# Designing a nanobody against an Aureispira SCP2 domain protein

The target is an SCP2 sterol-binding domain-containing protein from unclassified Aureispira.

Target sequence: MTAKEFILGFPDRINPESLEGKGDTCFHFKISGDGGGEFTAVIKGNEFSVVEGLENEAKCVITTSDKVLMAIINREQNPMTAVMFGKLKISNLNEMTKFAKPLGLM

Starting nanobody, numbered sequentially along the chain: EVQLVESGGGLVQPGGSLRLSCAASDYTVSKLPMGWYRQAPGKGREFVAAISRGGRTLYADSVKGRFTISRDNSKNTVYLQMNSLRAEDTAVYYCAADPDRDSPDLYWGQGTQVTVSS

Co-folded model of the target and the binder:
Amino acid sequence: MTAKEFILGFPDRINPESLEGKGDTCFHFKISGDGGGEFTAVIKGNEFSVVEGLENEAKCVITTSDKVLMAIINREQNPMTAVMFGKLKISNLNEMTKFAKPLGLM
Amino acid sequence: EVQLVESGGGLVQPGGSLRLSCAASDYTVSKLPMGWYRQAPGKGREFVAAISRGGRTLYADSVKGRFTISRDNSKNTVYLQMNSLRAEDTAVYYCAADPDRDSPDLYWGQGTQVTVSS
């Protein structure tokens, strides 16, 4: 499964109850490599949508490679070491902390 | 090609200490993010400790307060000081270097055995 396929599949995998009480948000994903791309994820009223491209103003920008993302998802790469080593960049840690588990990144 | 050589493993009693060393073959490699991993028999390789280019450190919860990672750039060497050793720390310990932030791949040493037994 590619990083693009994983990100575009968020709406099908997210438990809507996990979004309750967290408020509206918008994430940008900037994923390098052949299996990557740029994506916008929007959470509104417990609904979650993902589109290709960078739309809206994001509260949090996630920057990484396709290989690093999938290694994190497959539990082959520790996400905290990835941040420390510069493999994973997160522009808003508070927003990421709120949504990390629903997104499958933690 | 990068060469990482671990040393300092051995047999030690519970509560004892060991200091592992990882010598790098190239000064440039010693400036990379570096880490220690371990693999017990029949288990996967697990993270132990890491040190960033800038000297920040991270530890697995199971070793916090007992293990300390450090780096001596003048010797191209990374260390793992292991105190208060337990039987559960028995494993082959691997040094690793992280050359490419776009890839999860690491350069690995050959490993050094640490055995904690009465």

Every structure and outcome here comes from computer prediction, and none was measured in a lab.

## The binder's CDR1 and its neighboring loops

Does P33Y/A50G, in the binder's CDR1 and CDR2, damage binding to the target?

Prediction: It does; binding suffers. Neither the starting design nor this variant can be placed on the target with confidence, so contacts cannot explain the decline. The starting design stays.

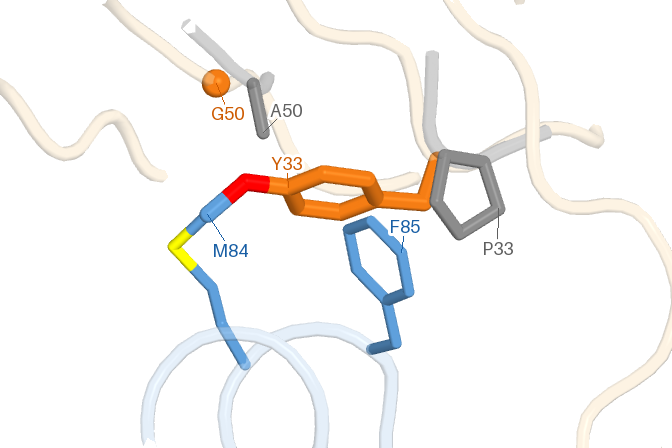
P33Y/A50G is shown with target M84 and F85; in all close-ups, old side chains are gray, new ones orange and target residues blue. These views use one predicted model apiece and draw its polar contacts as dashes; the text goes by what most predictions agree on, which may be fewer bonds.

Does A50T/L106M, in CDR2 and CDR3, make the nanobody a weaker binder?

Prediction: Yes, weaker. Threonine adds a branched, polar side chain and methionine replaces leucine with a more flexible one. The binding position remains uncertain, leaving no contacts to interpret, and both substitutions are dropped.

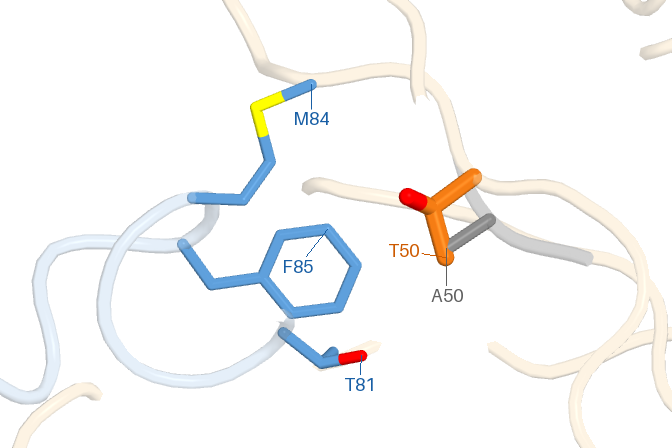
A50T is shown with target T81, M84 and F85.

What does G35E, in CDR1, do to binding?

Prediction: It strengthens binding. The nanobody now settles into a credible position, with E35 lying against F85 in a target helix. Glycine has no side chain to offer, so glutamate's carbon stem may supply a missing surface for the aromatic ring. G35E is carried forward.

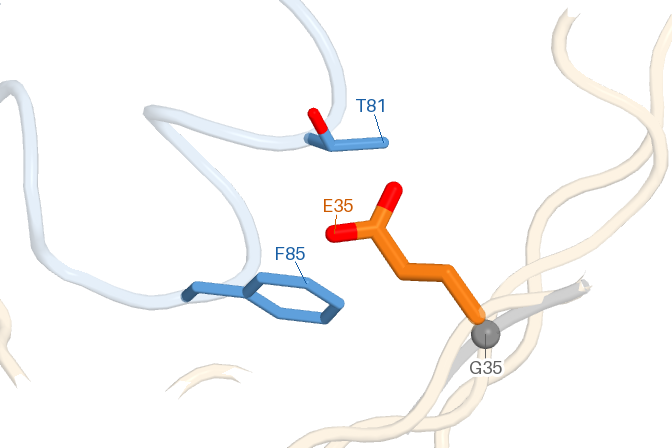
G35E is shown with target T81 and F85.

## CDR3 and CDR2 at the interface

If the best design so far acquires D98S/R101K, both in CDR3, which way does binding move?

Prediction: Upward, most likely, and by a large margin. Binder D98 rests against target F85 and forms a salt bridge with K87, a target loop residue. S98 keeps the F85 contact and makes a hydrogen bond to K87 instead. Position 101 only grazes target V68, F85, G86 and K87, as either arginine or lysine. Elsewhere, binder S52 loses its packing with F85, and L58 with T81.

A small, neutral hydroxyl may be easier to bury beside F85 than a charged carboxylate, though the gain cannot be assigned to either substitution alone. Both are kept.

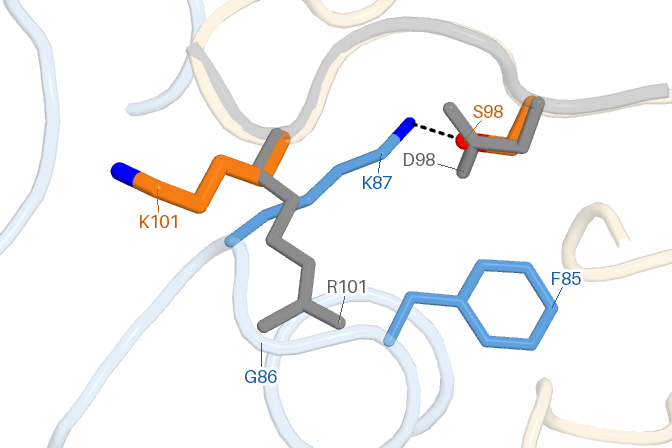
D98S/R101K is shown with target F85, G86 and K87.

Does D102W, in CDR3, harm binding?

Prediction: It does; binding suffers badly. Binder D102 makes a backbone hydrogen bond to S65, in a target strand, whereas the tryptophan variant has no reliable placement at all. A large ring system may not fit here, or the loop may depend on aspartate's short, charged side chain. D102 stays.

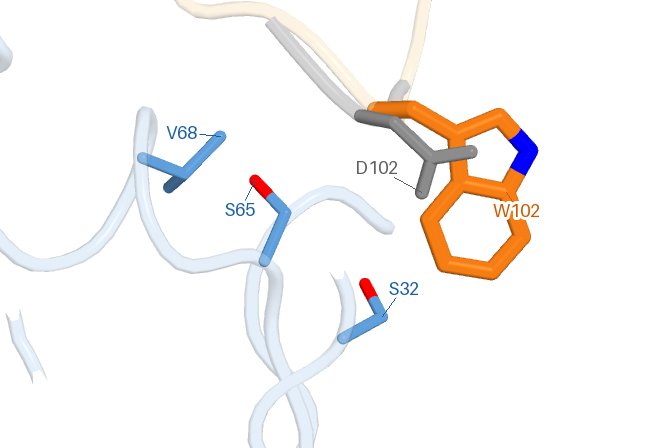
D102W is shown with target S32, S65 and V68.

Does A50L/R56K, both in CDR2, make this a weaker binder?

Prediction: Yes, much weaker. Binder A50 sits against target F85 and R56 against M84, but the variant can no longer be docked convincingly. Leucine might crowd a space that alanine fits, although the lysine could also contribute. Neither is kept.

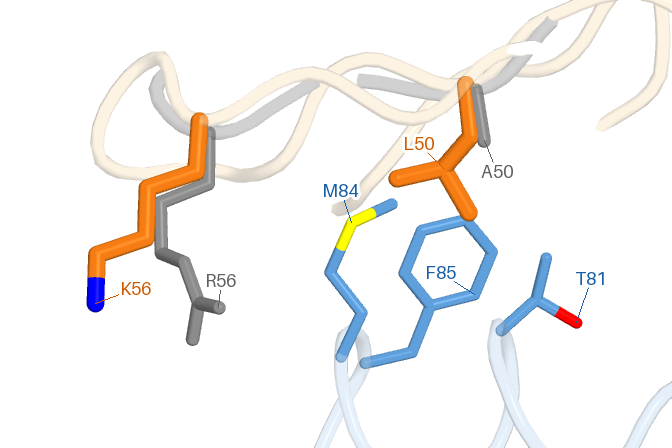
A50L/R56K, laid onto the earlier design's pose, is shown with target T81, M84 and F85.

What does R56V/D102N, in CDR2 and CDR3, do to binding?

Prediction: It weakens binding. Binder V56 still meets target M84, N102 retains the backbone hydrogen bond to S65, and K101 even gains packing against K87. These contacts do not account for the loss. Each substitution removes a charge, which may matter, but their effects cannot be separated. The pair is set aside.

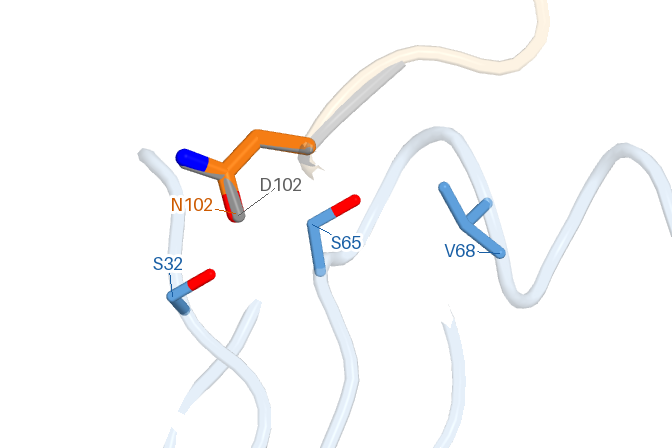
D102N is shown with target S32, S65 and V68.

Suppose the best design so far takes on I51L/D102I, in CDR2 and CDR3: where does binding go?

Prediction: Most likely steeply downward. Binder position 51 only brushes target M84 and F85, before and after. I102 preserves the backbone hydrogen bond to S65, and K101 gains contact with G86, so the contacts again offer no explanation.

All three variants lacking D102 fare worse, which suggests that aspartate contributes something beyond that bond. Only the tryptophan was tested alone, however. I51 and D102 remain.

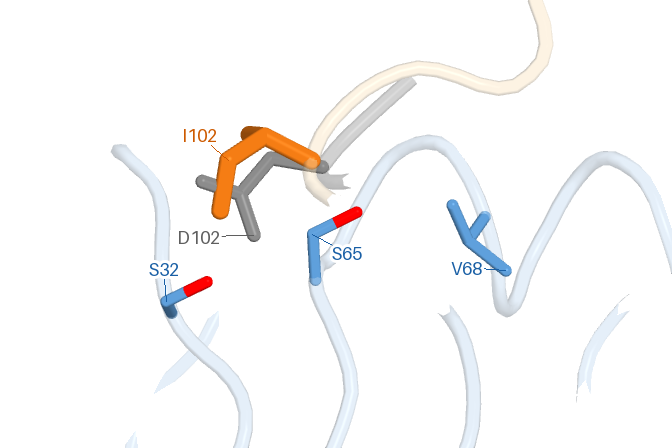
D102I is shown with target S32, S65 and V68.

## CDR1 and CDR2 around target F85

Does P33D, in CDR1, damage binding?

Prediction: It doesn't; binding is stable. Aspartate lies against target F85 as proline does. Binder S52 regains contact with that ring while S98 loses it, possibly an even exchange. Proline appears replaceable by another compact residue, but with no clear benefit the best design so far keeps P33.

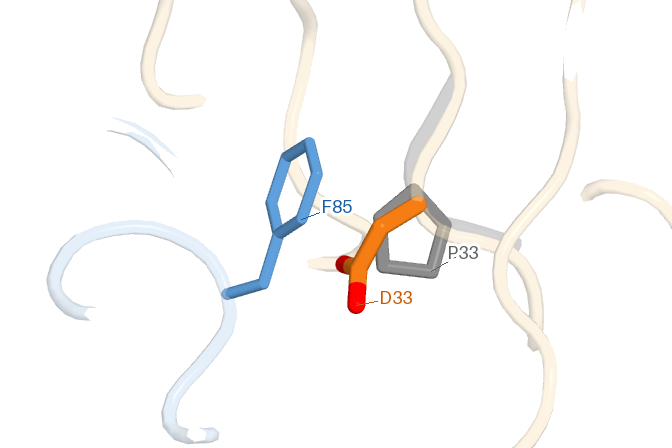
P33D is shown with target F85.

Does P33W/M34W, both in CDR1, make the nanobody bind more weakly?

Prediction: Yes, far more weakly. Binder P33 presses against target F85 and M34 is at its fringe; with two tryptophans, no dependable binding position emerges. Their bulk may obstruct F85 or distort the loop. The earlier variant with a large aromatic residue at 33 also declined, but neither isolates that position. Both substitutions are discarded.

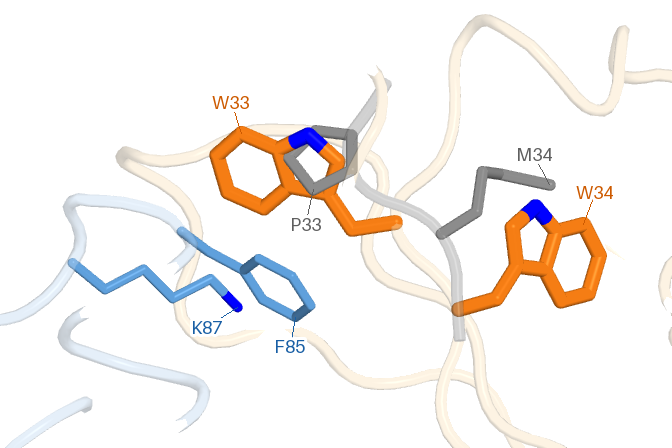
P33W/M34W is shown with target F85 and K87.

What does M34Y/S52D, in CDR1 and CDR2, do to binding?

Prediction: It strengthens binding. Binder Y34, like the methionine, has only marginal contact with target F85. Position 52 goes from skimming M84 and F85 as serine to fitting against both as aspartate. Binder E35 also gains packing with T81, and A50 with M84.

The nanobody seems to sit more snugly on this helix. Aspartate makes the new direct contacts, but tyrosine could help by shaping the binder from within, so the credit is shared. Both are carried forward.

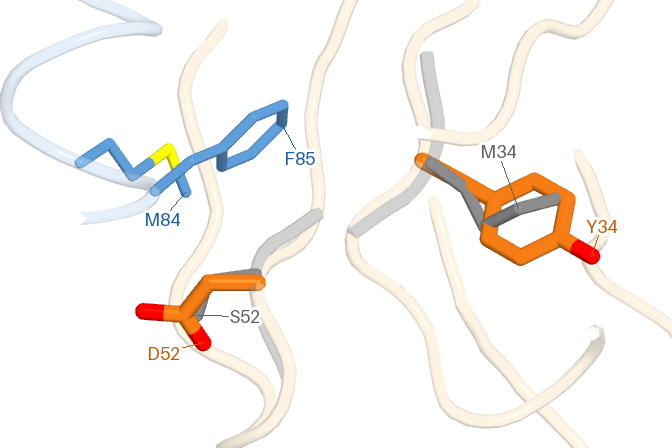
M34Y/S52D is shown with target M84 and F85.

If the best design so far acquires Y34F, in CDR1, which direction does binding take?

Prediction: Probably neither; it stays flat. Both rings remain at the margin of target F85. Removing the hydroxyl costs nothing evident, suggesting that it has no important role in binding. Y34 is retained.

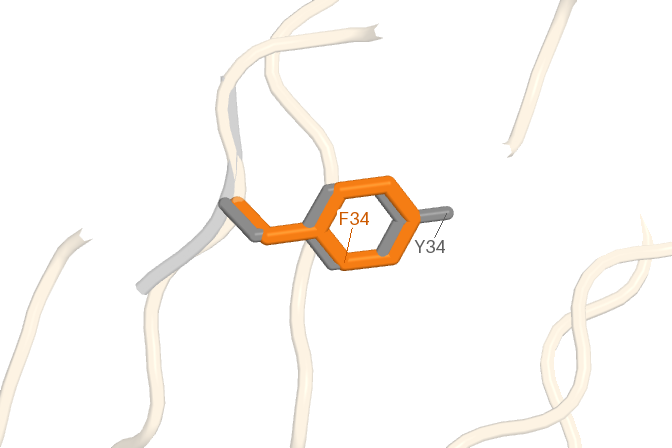
Y34F is shown with no target residue close enough to be drawn.

## The CDR loops along the target's helices

Does R56M/S103Y, in CDR2 and CDR3, impair binding?

Prediction: It does; binding suffers. In the best design so far, R56 only grazes target M84, and M56 makes fuller contact. Binder Y103 keeps serine's backbone hydrogen bond to K87 and adds packing against K67, in a target helix. The added contacts leave the decline unexplained, and show that touching more of the target need not improve a design. Neither substitution is kept.

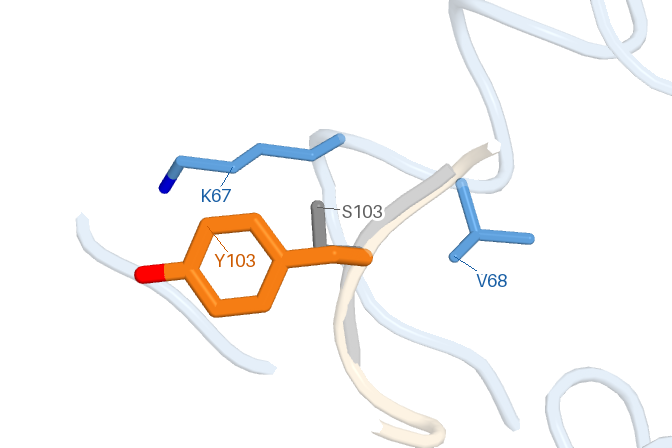
S103Y is shown with target K67 and V68.

Does A50P/L58D, both in CDR2, make this a weaker binder?

Prediction: No, binding is about the same. Binder P50 keeps alanine's contacts with target M84 and F85 and adds T81. L58 lies against M80 and M84, whereas the shorter, charged D58 hardly reaches M84. Binder framework residue F47 also loses its contact with T81. Gains and losses may cancel, and the best design so far is unchanged.

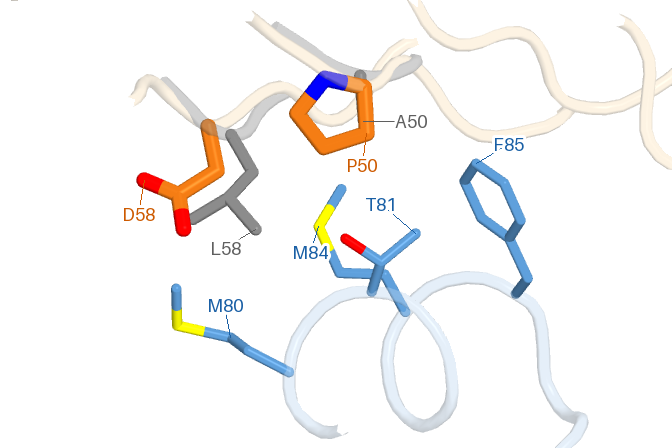
A50P/L58D is shown with target M80, T81, M84 and F85.

What does S103G, in CDR3, do to binding?

Prediction: It weakens binding. The backbone hydrogen bond to target K87 survives, but binder P104 loses its packing with V68, and A50 with M84. Glycine may loosen the loop and so disturb contacts elsewhere. Since the tyrosine variant also declined, serine's modest size may suit this position. S103 stays.

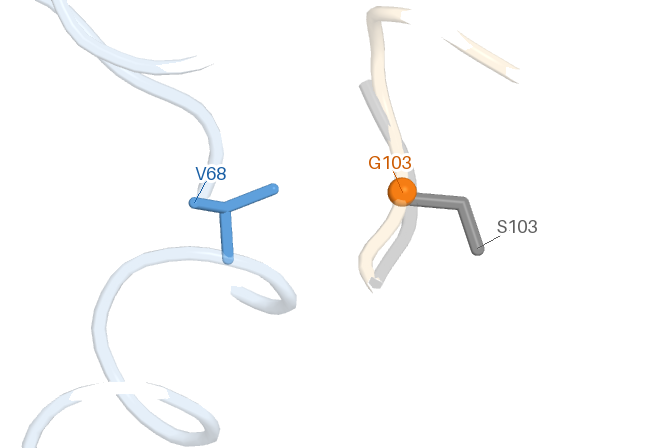
S103G is shown with target V68.

Imagine the best design so far with E35K/T57L, in CDR1 and CDR2: which way does binding move?

Prediction: Sharply downward, most likely. Binder E35 hydrogen-bonds to target T81 and nestles against T81 and F85, while T57 only brushes M84. The variant has no trustworthy placement. Lysine reverses the charge and cannot accept a hydrogen bond through its side chain, making it the likelier cause, though T57L is not tested alone. Both are dropped.

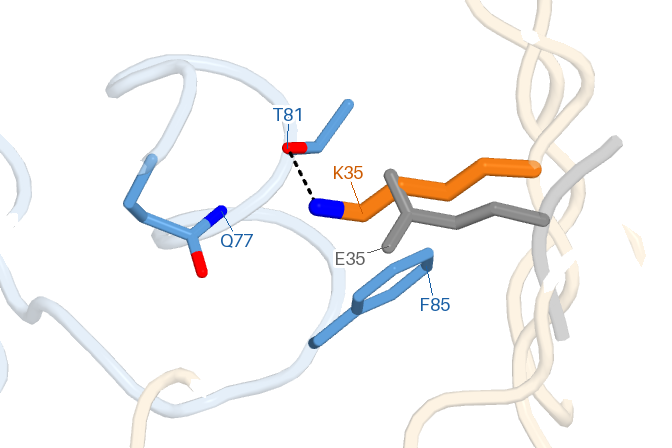
E35K is shown with target Q77, T81 and F85.

## What this target wants from a binder

The best design overall carries M34Y/G35E/S52D/D98S/R101K. It is predicted to bind far better than the starting nanobody, with moderate confidence in the modelled interface.

Final sequence: EVQLVESGGGLVQPGGSLRLSCAASDYTVSKLPYEWYRQAPGKGREFVAAIDRGGRTLYADSVKGRFTISRDNSKNTVYLQMNSLRAEDTAVYYCAASPDKDSPDLYWGQGTQVTVSS

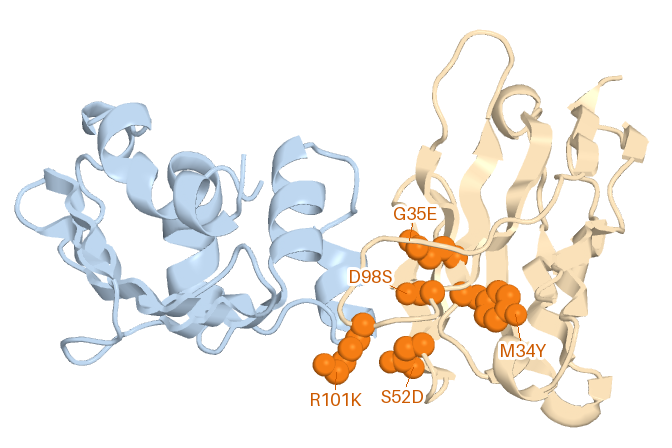
The whole final complex is shown with the target pale blue, the binder pale orange and side chains that differ from the start as orange spheres.

The predictions favor a binder that surrounds target F85, here with P33, E35, A50, D52 and S98. Glutamate at 35 has the clearest support: it helps on its own and, in the final design, hydrogen-bonds to target T81. The other four are compact, and aspartate at 33 is tolerated, as is proline at 50 alongside L58D. Binder F47 and L58 extend the contact over target T81, M80 and M84, though these contacts may be negotiable. At 34, tyrosine and phenylalanine serve about equally.

In CDR3, the predictions favor serine at 98 together with lysine at 101, both meeting target K87. They also favor aspartate at 102 and serine at 103, which make backbone hydrogen bonds to target S65 and K87, respectively. Binder P104 supplies a nonpolar ring against target K67, V68 and A71.

The clearest things to avoid are tryptophan at 102 and glycine at 103, each predicted to weaken binding alone. Paired substitutions also caution against large aromatics at 33, leucine at 50, lysine at 35, tyrosine at 103, and other replacements of D102 or R56.